Scientist: The target is nascent polypeptide-associated complex protein, possibly just one domain of it: MIPGRMNSREMRRLMAQMGIKSTEMDDVTKVIFKGKTKDYVIDNAQVTMIEAQGVKTFQVVGTMREVPKEPEEKKEESFPEDDIKLVMEQASVSREKAIEALKASGGEPAQAIMNLMQK

The starting design is a 73-residue minibinder: SDDDDYKLVPHVVFIGITKDGIQYAIARLYRNKNGKYKTDIEFYNDGKIGVFTKEKVEMMIYFKFEEIIEKLN

This is the structural model for those sequences.
């Protein structure tokens, strides 16, 4: 625990003397962190930006919840392999572009092919 | 924790966004029915966030905890 009681006005003054600037980001109400293994969501967030030596950091106060990432073998954008190959063959595109087109077309290969060929 | 009376109150997350990635600490504050507080700080890496050492990060987190406690009282 910090020694003694110090209100936020006194702490801001002390931090400013050390070259640390803090700014309340009042228009930010929700913070989402997109991690490699997990996502984190903070609802009703109070965000304070803290700057020192040209580097920005943030304090976020709120209730954080973890959102598990989907397993690699069960991607939500996973489409049947036959559909992916059909789009690749008919539109002459890479696998990656075929998947992107299927995603944009709601999983419909015919629509994905049409969209890709409209160039 | 072995205390069943402590309840989680709002968290503090301290985040540094650097060219090398995101550094963070998750600091939890708990309060029991008697008004006693417990804390828990989880660091993602070595505890450094941006230009701040782990010790400075802890100091700023505990300051924010005092603000939260003041609002709850």
């Amino acid at each position: 625990m910090i020694p003694g009681r110090m209100n936020s006005r006194e702490m801001r003054r002390l931090m400013a003397q050390m070259g640390i600037k803090s700014t309340e980001m009042d228009d930010v109400t929700k913070v989402i962190f997109k991690g490699k293994t997990k996502d984190y969501v903070i609802d009703n967030a109070q965000v304070t930006m803290i700057e020192a030596q040209g580097v920005k950091t943030f304090q976020v106060v709120g209730t954080m919840r973890e959102v598990p990432k989907e397993p690699e073998e069960k991607k939500e954008e996973s489409f049947p392999e036959d559909d992916i190959k059909l789009v690749m063959e008919q539109a002459s595109v890479s696998r990656e572009k075929a998947i992107e087109a299927l995603k944009a077309s709601g999983g419909e290969p015919a629509q994905a092919i049409m969209n890709l060929m409209q160039k | 924790s072995d205390d069943d009376d402590y309840k989680l109150v709002p968290h503090v997350v301290f985040i540094g966004i650097t060219k090398d990635g995101i550094q963070y600490a998750i600091a939890r504050l708990y309060r029991n029915k008697n008004g006693k507080y417990k804390t828990d700080i989880e660091f993602y890496n070595d505890g450094k966030i941006g230009v701040f050492t782990k010790e400075k990060v802890e100091m700023m987190i505990y300051f924010k905890f005092e603000e939260i406690i003041e609002k709850l009282n």

How does it sit?

Colleague: These structures and binding effects all come from computation, not measurement. The binder's first strand pairs with a target strand, its H11, V13 and I15 making backbone hydrogen bonds to target G62, V60 and F58. A binder loop and helix cover the neighbouring surface around target I50.

Scientist: Take M60R+K64E+I69G. M60 touches target I50 and hydrogen-bonds to Q59, K64 lies against target Q59 and V61, and I69 has no lasting contact.

Colleague: That is a far poorer predicted binder, with no reliable placement. A charge beside hydrophobic target I50 or a helix-loosening glycine could be responsible.

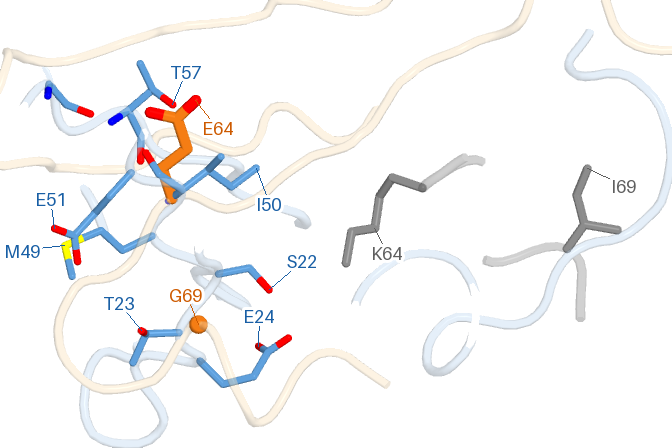
K64E and I69G overlaid on the earlier pose near target M49, I50 and T57, with old side chains gray, new ones orange and target residues blue. Only one of the repeated predictions is pictured each time, with dashes for its possible hydrogen bonds; a bond that most other predictions lack is treated as absent in the text.

Scientist: And I17R+F52N+E66R? I17 grazes target K56 and F58, F52 nestles among target I20, I50, A52 and T57, and E66 meets target I2.

Colleague: It is much inferior by the score, and its position is uncertain. Removing F52's ring from a largely hydrophobic patch is a plausible cause, though not isolated.

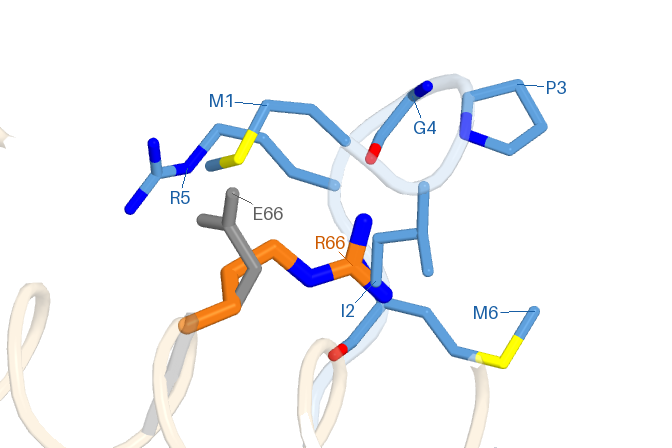
E66R overlaid on the earlier pose, beside target M1 through M6.

Scientist: What about H11F+I15F+Y62W? H11 and I15 pair with the target strand, I15 also touches target F33, and Y62 brushes target M1 and I2.

Colleague: The score is about level. F11 rests against target V61 and G62, F15 against target I50, T57, F58 and Q59, and W62 against target M1. The new packing may offset the backbone bonds no longer seen at 11 and 15.

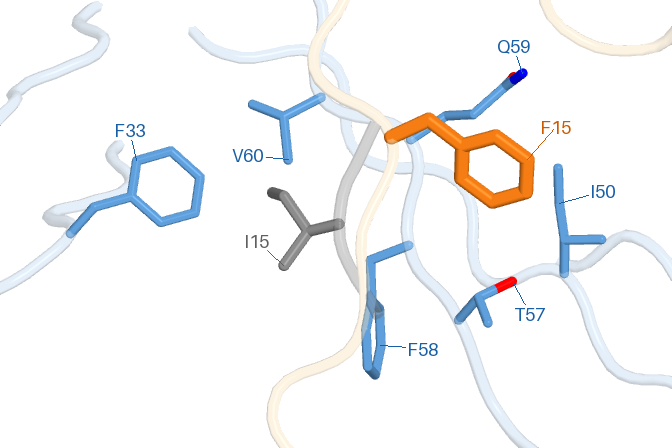
I15F with target F33, I50 and T57 through V60.

Scientist: Next is V12I+F63H+K64S. V12 skims target V60 and V61, F63 touches target M11, and K64 spans target Q59 and V61.

Colleague: It is a comparable predicted binder. I12 contacts target Q59, S64 hydrogen-bonds to it, H63 reaches target S8 and M11, and binder Y62 gains target P3. These may compensate for the lost lysine packing.

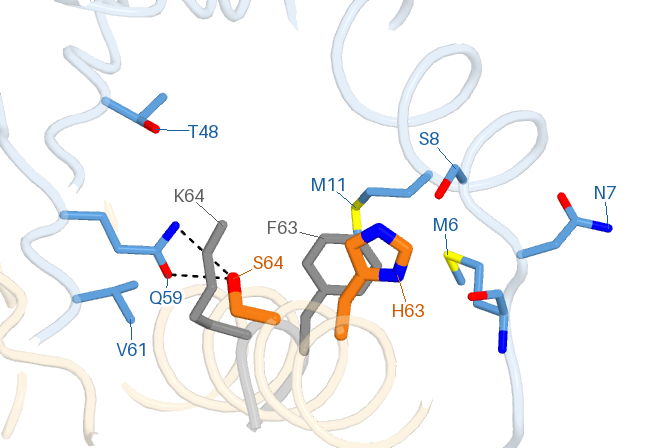
F63H and K64S with target S8, M11, Q59 and V61.

Scientist: How does I26V+G50F+F63I fare? I26 meets target M64, G50 lightly contacts target V55 and T57, and F63 leans on target M11.

Colleague: By the score it is far inferior, with no dependable pose. The loop may need glycine's flexibility, but the other changes could matter too.

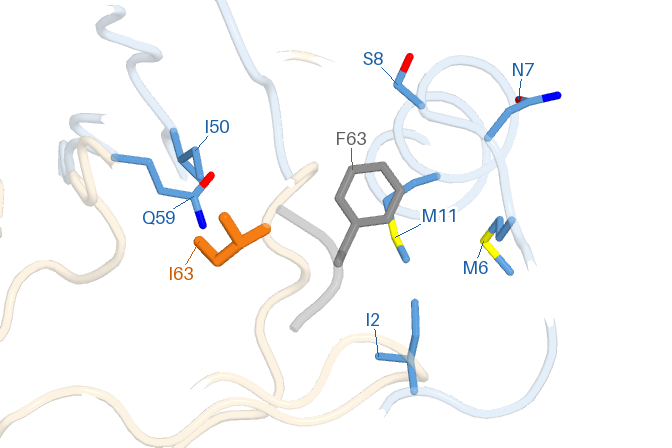
F63I overlaid on the earlier pose, near target S8 and M11.

Scientist: Consider V13T+G16A+E67D. V13 pairs with target V60, G16 skims target K56 and T57, and E67 grazes target S8.

Colleague: This is a much poorer predicted binder, without a settled placement. Threonine keeps valine's shape but adds a hydroxyl, perhaps unwelcome among nonpolar neighbours.

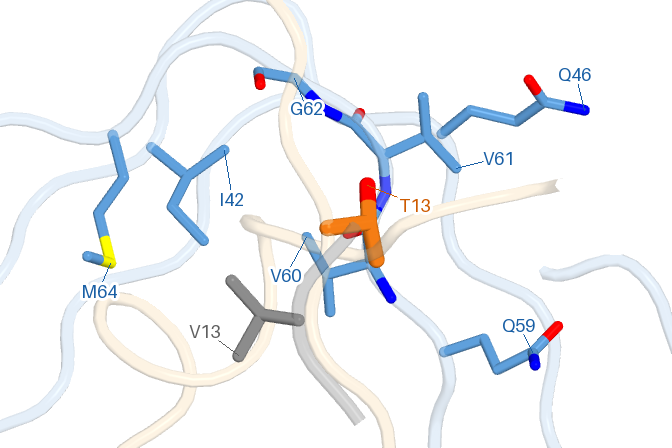
V13T overlaid on the earlier pose, near target I42, V60 and M64.

Scientist: What does K64S do alone, replacing the lysine against target Q59 and V61?

Colleague: It is greatly inferior by the score, and the pose is unresolved. Lysine's long aliphatic stem probably supplies useful packing. Serine was tolerated alongside V12I+F63H, so those changes apparently made up for it.

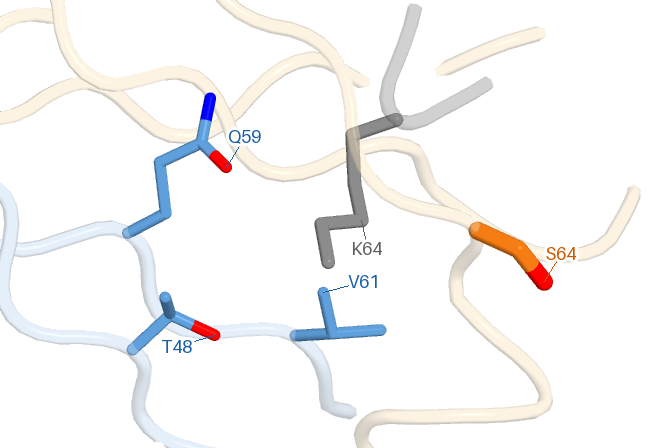
K64S overlaid on the earlier pose, with target T48, Q59 and V61.

Scientist: Then G16V+I61V+E66Y? G16 sits lightly by target K56 and T57, I61 brushes target Q59, and E66 touches target I2.

Colleague: That gives a poorer predicted binder, with uncertain docking. Both variants that enlarge G16 lose ground, hinting at limited room, although neither isolates it.

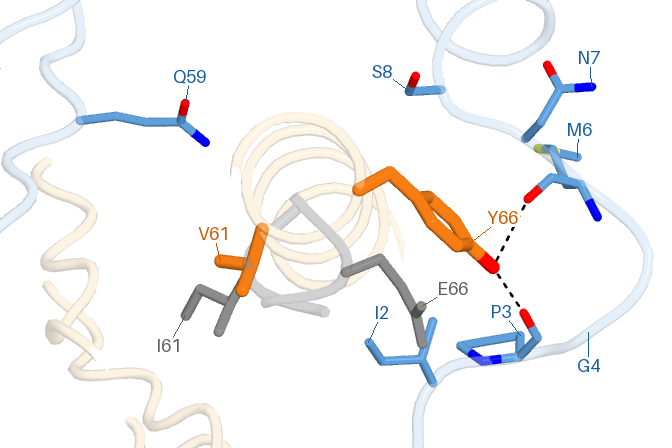
E66Y and I61V with target I2, P3 and Q59.

Scientist: And I68F, where the isoleucine only just reaches target V61?

Colleague: It is far inferior by the score, with no trustworthy pose. So slight a contact doesn't explain that; the ring might disturb the binder's own packing.

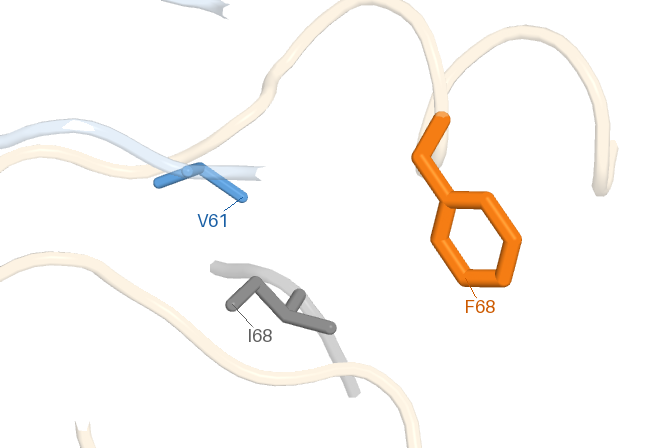
I68F overlaid on the earlier pose, beside target V61.

Scientist: Take Y24F+F52M+F63L. Y24 has no persistent contact, F52 occupies the patch around target I50, and F63 meets target M11.

Colleague: The result is a poorer predicted binder whose placement is unclear. Both interface replacements stay hydrophobic, so shape may matter as well as oiliness.

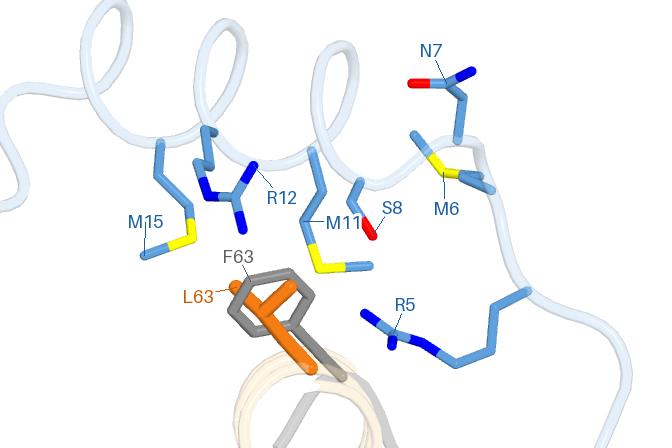
F63L with target S8, M11 and M15.

Scientist: What of M60I? The methionine touches target I50, with a hydrogen bond to Q59 involving backbone.

Colleague: It makes a far poorer predicted binder, lacking a convincing pose. This site may need methionine's flexible, unbranched, uncharged chain, which would also fit the earlier loss with arginine.

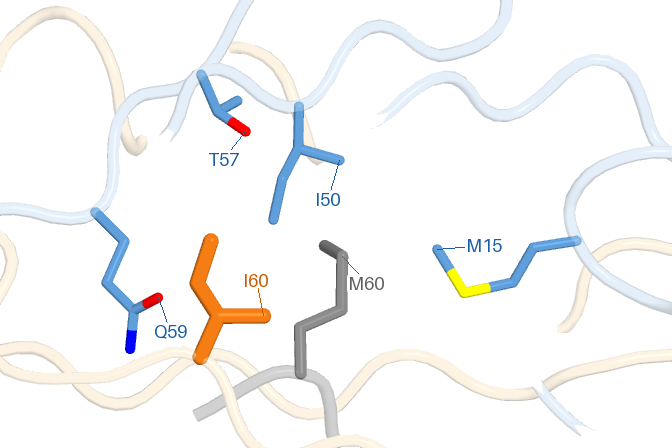
M60I with target M15, I50, T57 and Q59.

Scientist: Now F14T+G50W+V51L. F14 covers target I50, T57 and Q59, G50 skims target V55 and T57, and V51 touches target A52, Q53 and V55.

Colleague: The variant is inferior by the score and cannot be placed reliably. Losing F14's broad face or crowding the loop could each account for it.

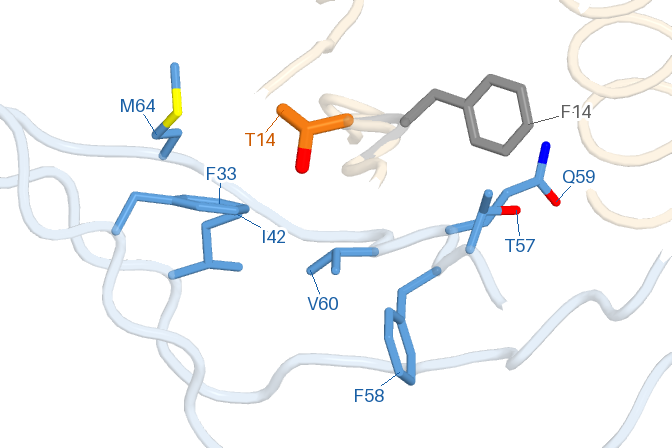
F14T with target F33 and T57 through V60.

Scientist: How about P10T? The proline grazes target V61 and G62.

Colleague: It is a far better predicted binder and becomes the running best. T10 hydrogen-bonds to the backbone of target G62. Binder H11 now touches target T63 and M64 and hydrogen-bonds to the latter's backbone. Proline lacks an amide hydrogen and constrains the chain, so replacing it probably lets the strand's end settle against the target.

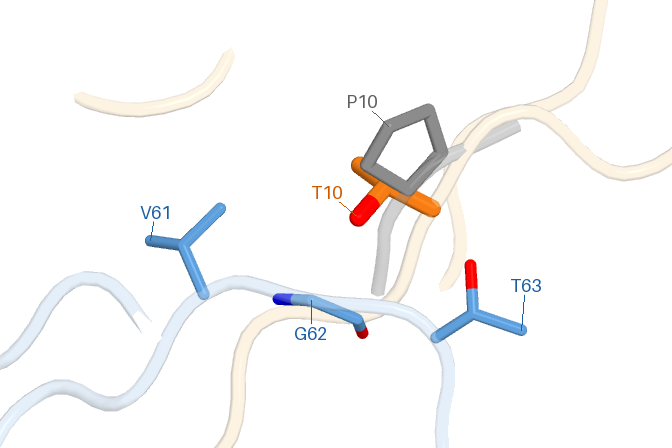
P10T with target V61, G62 and T63.

Scientist: With T10 kept, what does I61V do? I61 brushes target Q59.

Colleague: The score is essentially unchanged, so I61 stays. Valine makes the same faint contact, suggesting the extra carbon contributes little here.

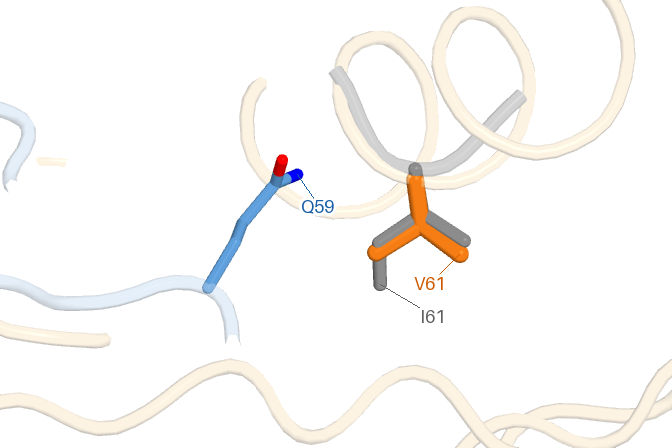
I61V beside target Q59.

Scientist: And I17L+Y62F+F63E? In the running best, I17 grazes target K56, Y62 touches target P3, and F63 meets target S8 and M11.

Colleague: It roughly ties by the score and is not kept. L17 makes a backbone bond with target K56 and touches F58. F62 contacts target I2 and P3, E63 retains target M11, and binder E66 gains a salt bridge to target R5. These gains may balance the ring lost at 63.

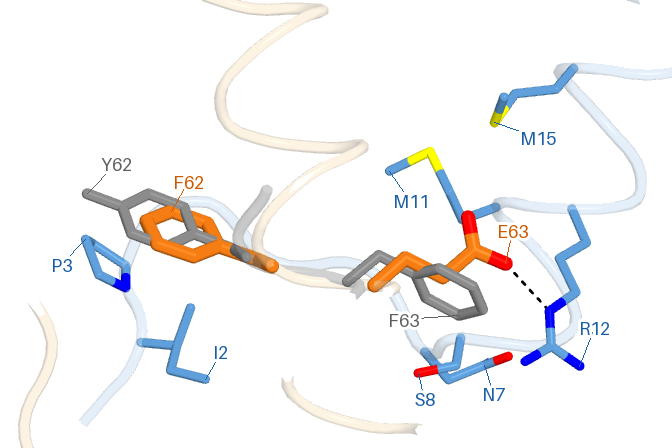
F63E and Y62F with target I2, P3, S8 and M11.

Scientist: Next, I26Y+V51L+Y62F. I26 lies against target M64, V51 against target A52, Q53 and V55, and Y62 against target P3.

Colleague: That is much inferior by the score. Y26 keeps target M64, but L51 loses target A52, F62 shifts to target I2, and binder I15 no longer packs against target F58. Since Y62F was tolerated in the previous step, extra bulk at 26 or 51 is the likelier cause.

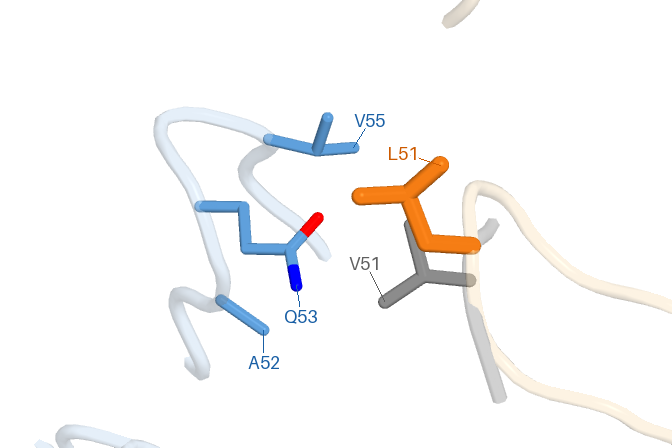
V51L with target A52, Q53 and V55.

Scientist: What about A27G+Y62R+E66Q? A27 has no lasting contact, Y62 touches target P3, and E66 skims target I2.

Colleague: It is a better predicted binder and becomes the running best. None of the new residues holds a persistent target contact, so contacts don't explain the gain, and no single change can be credited.

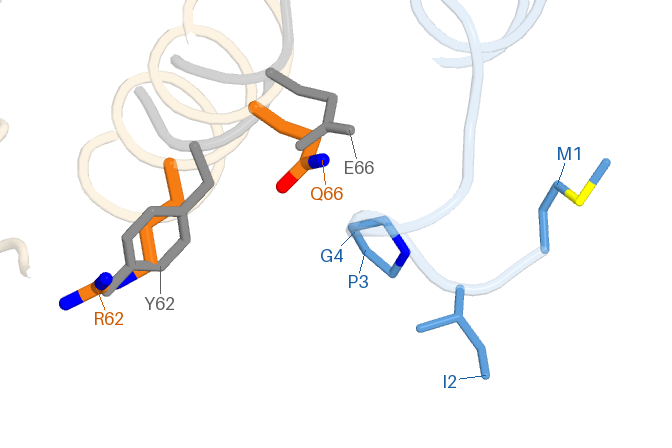
E66Q and Y62R with target M1 through G4.

Scientist: Where does that leave the design?

Colleague: The overall best carries P10T+A27G+Y62R+E66Q and is far superior to the start by the score, with a confidently predicted interface. Its sequence is: SDDDDYKLVTHVVFIGITKDGIQYAIGRLYRNKNGKYKTDIEFYNDGKIGVFTKEKVEMMIRFKFQEIIEKLN

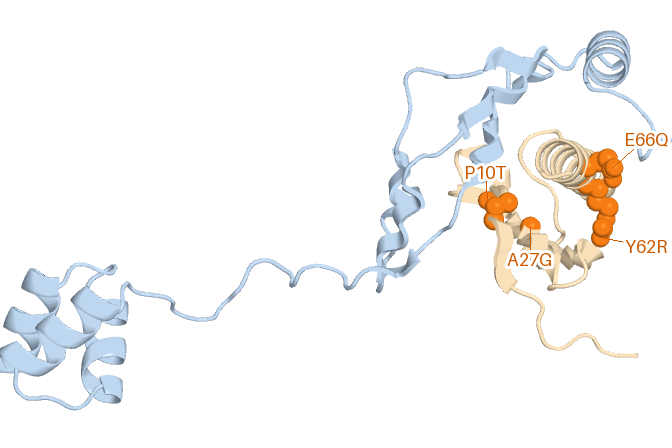
The final complex, with the target pale blue, the binder pale orange and side chains differing from the start as orange spheres.

Scientist: So what does this target want from a binder?

Colleague: The predictions favor a strand whose backbone at 11, 13 and 15 pairs with target G62, V60 and F58. Threonine rather than proline at 10 is the clearest gain, with H11 reaching target M64. Nonpolar V13 and I15 face target F33, while aromatic F14 and F52 and flexible M60 surround target I50, and compact V51 meets target A52 and V55.

On the binder helix, K64's long chain lies across target Q59 and V61. F63 covers target M6, N7, S8 and M11, though histidine and glutamate are tolerated there in combinations. Positions 62 and 66 need no lasting target contact.

The predictions argue against isoleucine at 60, serine alone at 64 and phenylalanine at 68. More tentatively, since those changes came in groups, they disfavor removing the rings at 14 and 52 or enlarging G16, G50 and V51.